Substitutions in a minibinder against a predicted Eubacterium transcriptional regulator

The target is a predicted transcriptional regulator from Eubacterium sp. CAG:841, possibly just one domain of it.

Target sequence: MLIIKDLRKQKKLSQQQVSEQLGITRVALSHYETGKREPNLRMLQKLSEFYNVSIDYIITGKDFIKSER

Starting binder: MSERILRMIEKLSAEEAFEAAKSLLRKWEENPKLAEEQAGIFIALIQKAFAKTEGDPEKEREYNEGIAAFIRLIRKAKAQQ

Predicted structure:
Amino acid sequence: MLIIKDLRKQKKLSQQQVSEQLGITRVALSHYETGKREPNLRMLQKLSEFYNVSIDYIITGKDFIKSER
Amino acid sequence: MSERILRMIEKLSAEEAFEAAKSLLRKWEENPKLAEEQAGIFIALIQKAFAKTEGDPEKEREYNEGIAAFIRLIRKAKAQQ
Repeated sequence: MLIIKDLRKQKKLSQQQVSEQLGITRVALSHYETGKREPNLRMLQKLSEFYNVSIDYIITGKDFIKSER
Repeated sequence: MSERILRMIEKLSAEEAFEAAKSLLRKWEENPKLAEEQAGIFIALIQKAFAKTEGDPEKEREYNEGIAAFIRLIRKAKAQQ
């Protein structure tokens, strides 16, 4: 799940700021970003809505939607 | 993803969508690199199944197990590169 760490840094947000918006602890967000914990579908939906990217992009790191259009 | 595939997914029940998603996972066990290429289809199927739950925690757990299996396949595919 390293792509969500990159997305956070692109927006210049701290883990604390993002975790507060997602309704989780900063430690939980850190574990998602490092891959120590896998997000469930509801968490993936929250990440997708917050960063405005598709769930498949979050998981694969590849933007197949652009190449399919 | 083609308009035809999207229309097919829209017409599926939650159970049908999840069965289709499980079928994809079985296919990808034999060829994990296809999982990356077809990730959008799998996610659309799981989201369809999930959206039709009425907050049933057992169905949500089952669907999340499918998500976890998919993530493991993607990791396996990337490790083989």

All structures and outcomes here come from computational predictions of the interface, not from measurements.

I'd call E37->K + I67->T a predicted loser for binding against the starting design, which is the parent until a variant beats it. Binder E37 has no stable partner, while I67 on helix 4 grazes target P39, L41 and L44. The variant has no reliable placement on the target. Polar threonine may suit that greasy patch poorly, though the charge reversal could also matter.

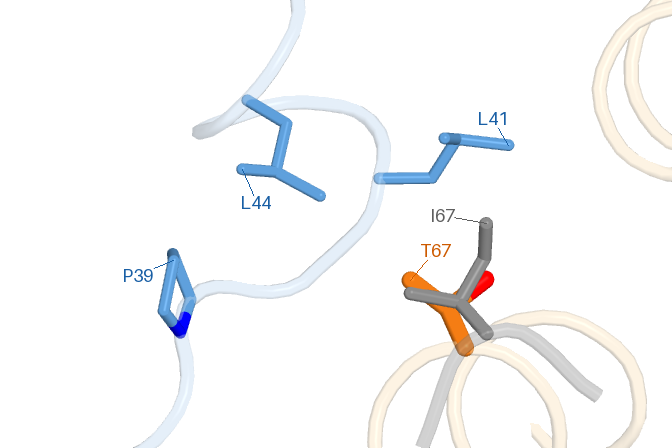
I67->T near target P39, L41 and L44, with the old side chain gray, the new one orange and target residues blue. Only one of the repeated predictions is pictured each time, with dashes for its possible hydrogen bonds; the text goes by what most predictions agree on, which may be fewer bonds.

A39->R + I46->M likely disfavors complex formation, and strongly. On binder helix 3, A39 lightly touches target D56 and T60, and I46 rests against target L41. No credible complex emerges afterward. Arginine may be too bulky for alanine's spot, but its effect can't be separated from methionine's.

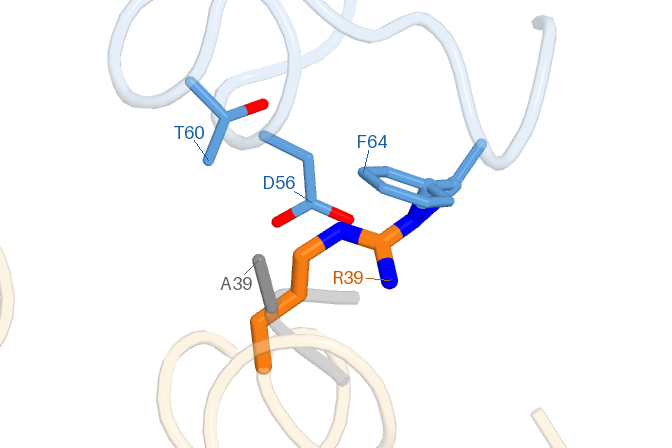
A39->R beside target D56, T60 and F64.

After G40->A + N64->D, the predicted affinity is higher, and this becomes the parent. Binder position 40 still brushes target D56, and position 64 still lies against target N40 and hydrogen-bonds to the backbone of target L41. With the contacts unchanged, I can only infer that alanine steadies helix 3 or that charged aspartate accepts that hydrogen bond better.

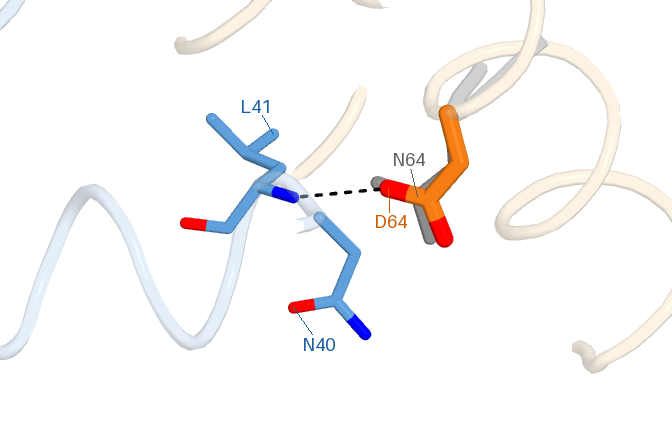
N64->D beside target N40 and L41.

A39->L + I74->F appears highly detrimental to modelled binding. Binder A39 skims target D56 and T60, while I74 sits on target I59 and T60. Both replacements are hydrophobic but larger, and the bound arrangement becomes uncertain, so I suspect crowding around target T60.

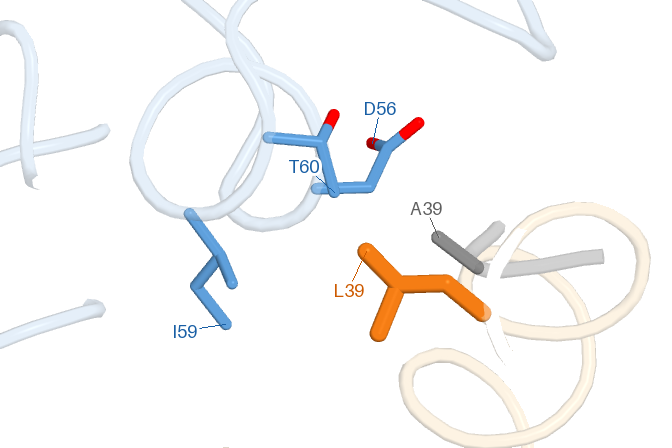
A39->L near target D56, I59 and T60.

The D64->Q + I71->R pair greatly reduces predicted affinity, leaving no dependable complex. Longer glutamine may miss the hydrogen bond that binder D64 makes to the backbone of target L41. Binder I71 lies against target E38 and I59, and although arginine might pair with the glutamate, it would also bring charge beside the isoleucine.

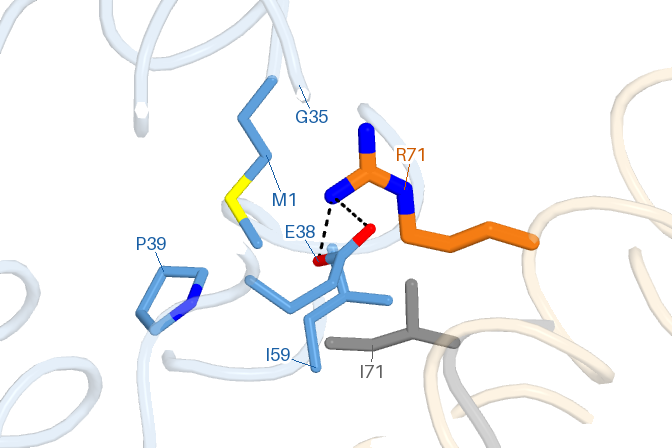
I71->R among target M1, G35, E38, P39 and I59.

In the predictions, E30->K + I71->M + I74->V appears to boost binding, and all three carry forward. Binder position 30, on helix 2, makes no lasting contact either way. M71 keeps target E38 and I59, and V74 keeps target I59 and T60. Flexible methionine and smaller valine may fit better around target I59, but no single substitution can take the credit.

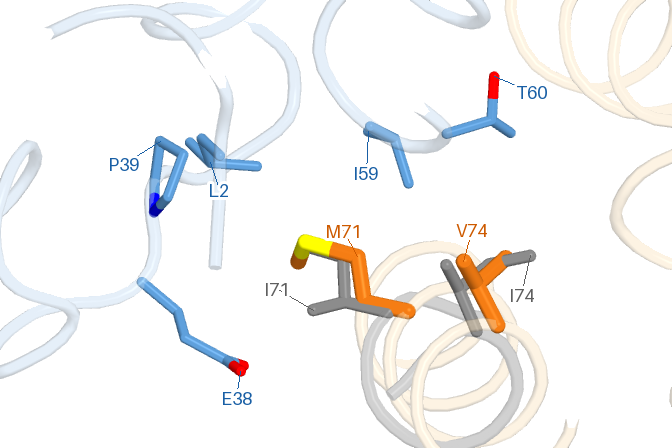
I71->M + I74->V with target L2, E38, P39, I59 and T60.

I'd call I43->V + Q47->E a loser for predicted binding. Binder position 43 stays against target I55 and D56, and position 47 stays against target I55. Helix 3 loses a little hydrophobic bulk and gains a charge, but the contacts don't explain the decline.

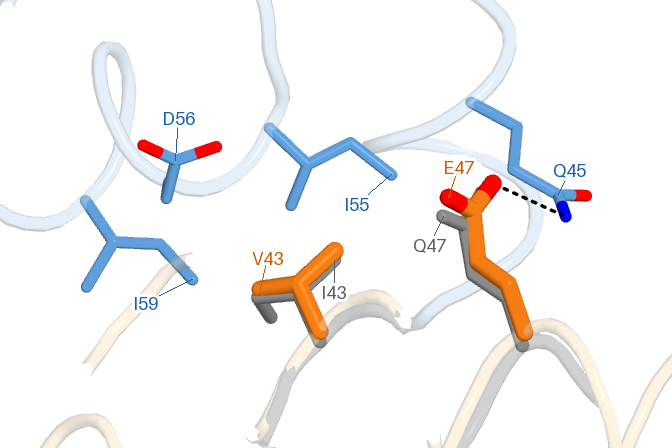
I43->V + Q47->E with target Q45, I55, D56 and I59.

E37->Q + I43->P is expected to disfavor complex formation severely. Binder E37 has no consistent contact, whereas I43 presses on target I55 and D56. Proline lacks the backbone NH that a helix needs, so distortion of helix 3 plausibly explains why the variant has no convincing bound position.

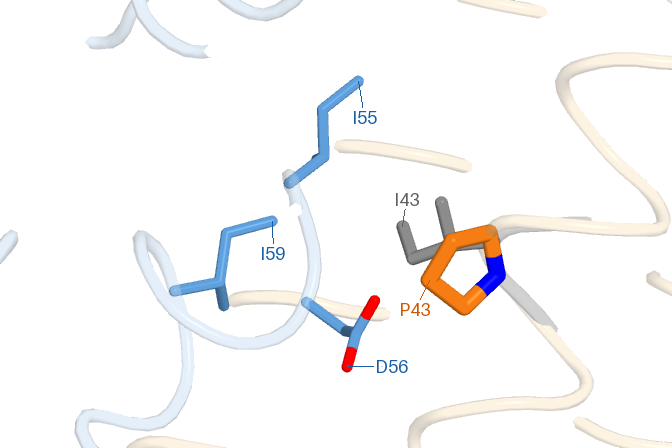
I43->P, overlaid on the parent's pose, near target I55, D56 and I59.

After I43->V + F50->L, the computed affinity is about the same, so the parent stays. Binder V43 retains target I55 and D56. L50 keeps target L41 but gives up the ring's contact with target R42, while binder E36 picks up target F64. Those changes may offset each other.

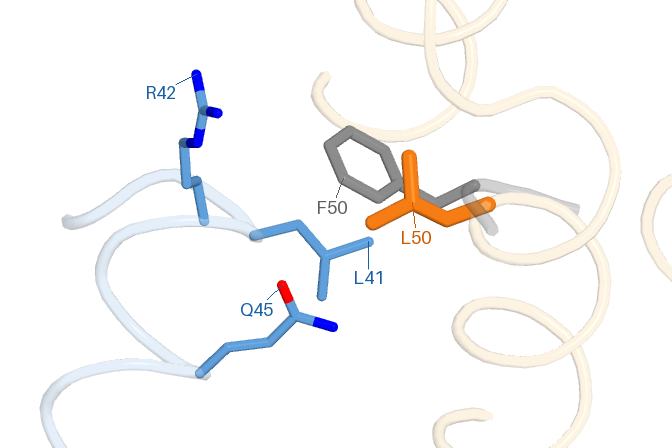
F50->L beside target L41, R42 and Q45.

I43->V + I46->A + F50->R appears very harmful to predicted binding, and the docking becomes unreliable. In the parent, I43 meets target I55 and D56, and both I46 and F50 cover target L41. Alanine probably strips away some of that cover, while arginine puts positive charge near F50's other partner, target R42.

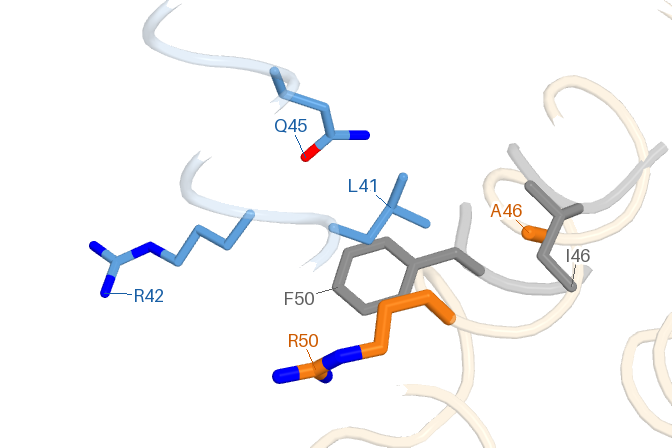
I46->A + F50->R near target L41, R42 and Q45.

The E37->I + I67->H + M71->I combination sharply reduces expected affinity, with no trustworthy complex to inspect. Binder E37 lacks a steady partner, and position 71, facing target E38 and I59, returns to a residue that earlier parents accommodate. My main suspect is therefore the polar histidine ring, placed where binder I67 rests on target L41.

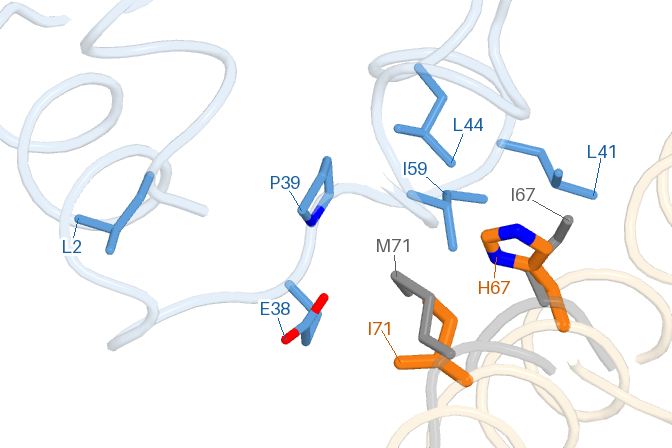
I67->H + M71->I among target L2, E38, P39, L41, L44 and I59.

As modelled, E36->R + E60->P + F70->L appears to compromise binding badly. The variant's placement is unresolved, and each substitution could contribute. Arginine at binder position 36 faces the like charge of target K62. Proline removes the salt bridge from binder E60 to target R42 and may disturb helix 4. Leucine replaces the ring lying on target I59.

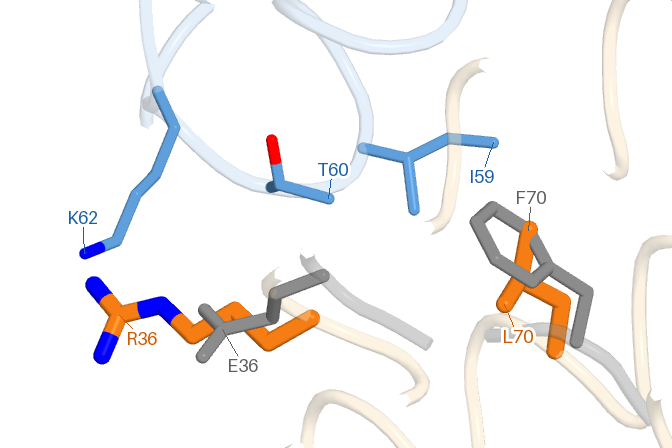
E36->R + F70->L near target I59, T60 and K62.

I'd call E37->Q + I46->V a predicted loser for binding. Binder Q37 gains a glancing contact with target F64, but position 46 goes from resting firmly on target L41 to only just reaching it. Valine is one carbon smaller, and that looser fit seems the likelier cause.

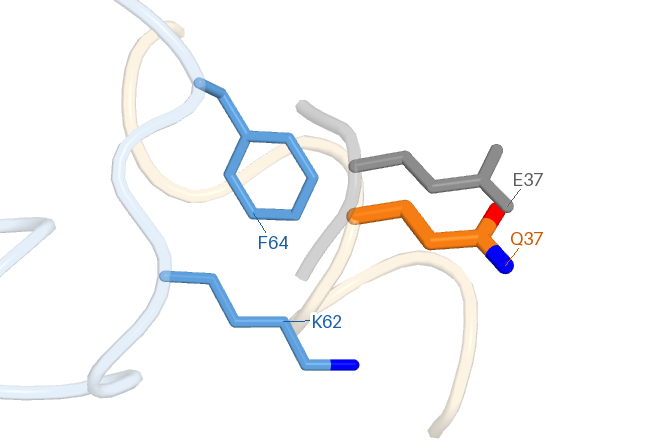
E37->Q beside target K62 and F64.

W28->F + Q47->E likely favors complex formation, and it becomes the parent. Binder position 28 on helix 2 has no persistent target contact before or after. Position 47 trades packing on target I55 for light contact with target Q45 and I55. That doesn't explain the predicted gain, which might involve the binder's own packing.

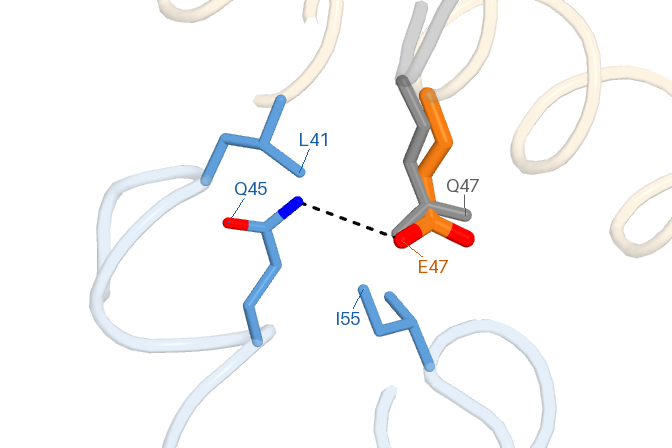
Q47->E near target L41, Q45 and I55.

After E54->Y + Q81->Y, the predicted affinity is lower. E54, in a binder loop, forms a salt bridge with target R42, and tyrosine replaces it with a hydrogen bond and packing. The binder's terminal residue 81 grazes target K62 either way. I infer that target R42 prefers a charged partner here.

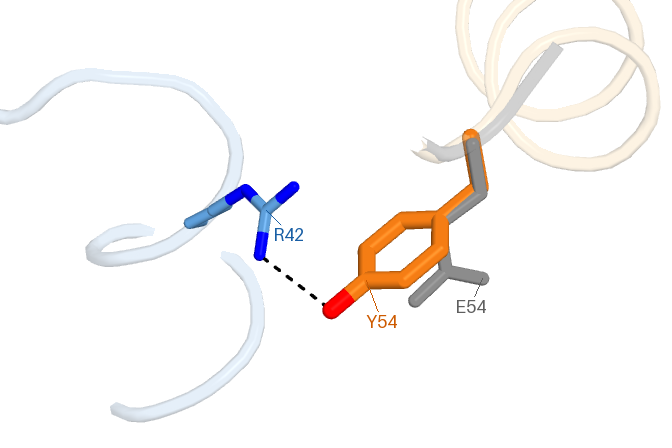
E54->Y beside target R42.

I43->V + I67->V + F70->A appears strongly detrimental to computed binding. Binder V43 keeps target I55 and D56, but V67 only skims target L41 and L44, and A70 no longer reaches target I59. The salt bridge from binder E54 to target R42 also goes. Binder A40 settles against target D56, apparently too little to make up for the thinner hydrophobic face of helix 4.

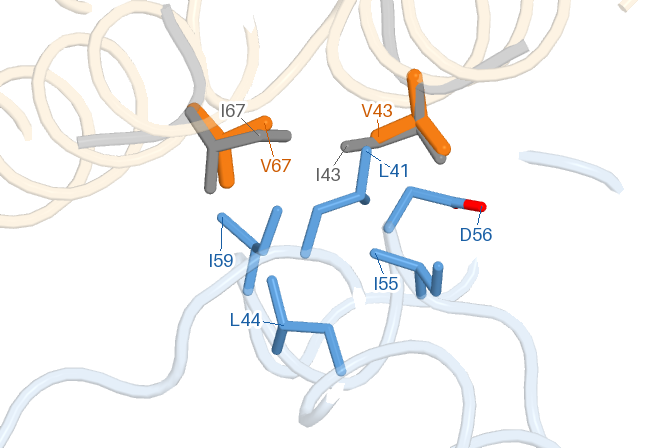
I43->V + I67->V with target L41, L44, I55, D56 and I59.

The S2->W + E47->W pair greatly reduces modelled affinity. Binder position 2 goes from brushing target E68 to lying on target I65, W47 packs against target L41 and Q45, and binder E36 gains target F64. However, binder F50 loses target Q45, and E54 loses its salt bridge to target R42. The bulky ring at 47 may displace interactions worth more than those it adds.

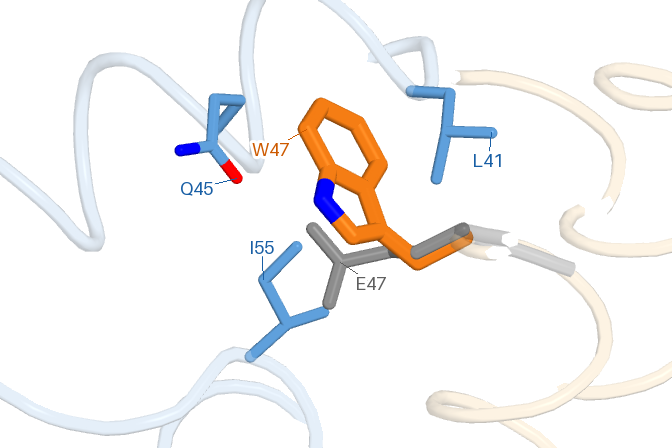
E47->W near target L41, Q45 and I55.

On the current parent, I43->V + F50->L again appears neutral in the predictions and isn't kept. Binder V43 holds the same partners, while L50 retains target L41 but loses target R42 and Q45. The binder's E54 salt bridge disappears too. New packing of binder E47 on target I55 and binder I67 on target I59 may compensate.

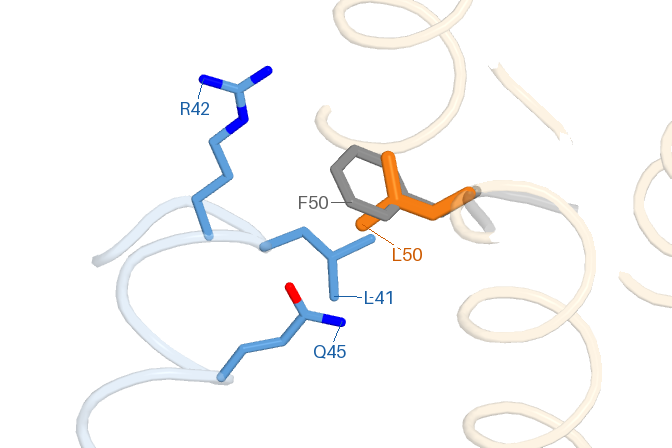
F50->L with target L41, R42 and Q45.

I'd call I46->Y + E47->L + F50->M a loser for predicted binding. Binder Y46 still meets target L41, L47 sits more closely on target Q45 and I55, and M71 gains target L44. M50 keeps only target L41, dropping R42 and Q45. Since leucine at 50 drops those in a neutral variant, the contacts alone don't account for this result.

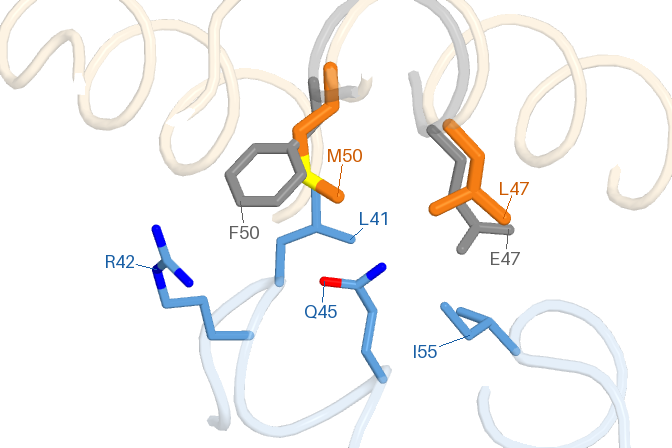
E47->L + F50->M among target L41, R42, Q45 and I55.

The best design overall carries W28->F + E30->K + G40->A + Q47->E + N64->D + I71->M + I74->V. It is predicted to bind far better than the start, with a confidently modelled interface.

Final sequence: MSERILRMIEKLSAEEAFEAAKSLLRKFEKNPKLAEEQAAIFIALIEKAFAKTEGDPEKEREYDEGIAAFMRLVRKAKAQQ

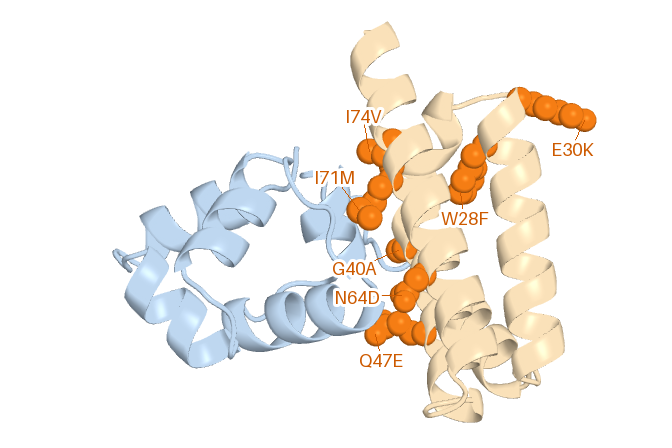
The final complex, with the target pale blue, the binder pale orange and side chains that differ from the start as orange spheres.

The predictions favor a hydrophobic face on binder helices 3 and 4: I46, F50 and I67 around target L41, I43 on target I55, and F70, M71 and V74 around target I59. Valine at 43 with leucine at 50 is tolerated, and methionine at 71 with valine at 74 belongs to an improved variant.

Around that face, they favor complementary charges: binder E54 and E60 for target R42, binder E36 for target K62, and binder R75 for target E38. Binder D64 and K78 hydrogen-bond to the target backbone at L41 and T60, respectively, and small alanines suit binder positions 39 and 40.

Because substitutions always come in groups here, the warnings are inferences. On the binder, the predictions argue against proline in the interface helices, bulk at 39, tryptophan at 47, polar residues at 67, arginine at 50 or 71, shrinking 46 or 70, and giving up the acidic partners of target R42.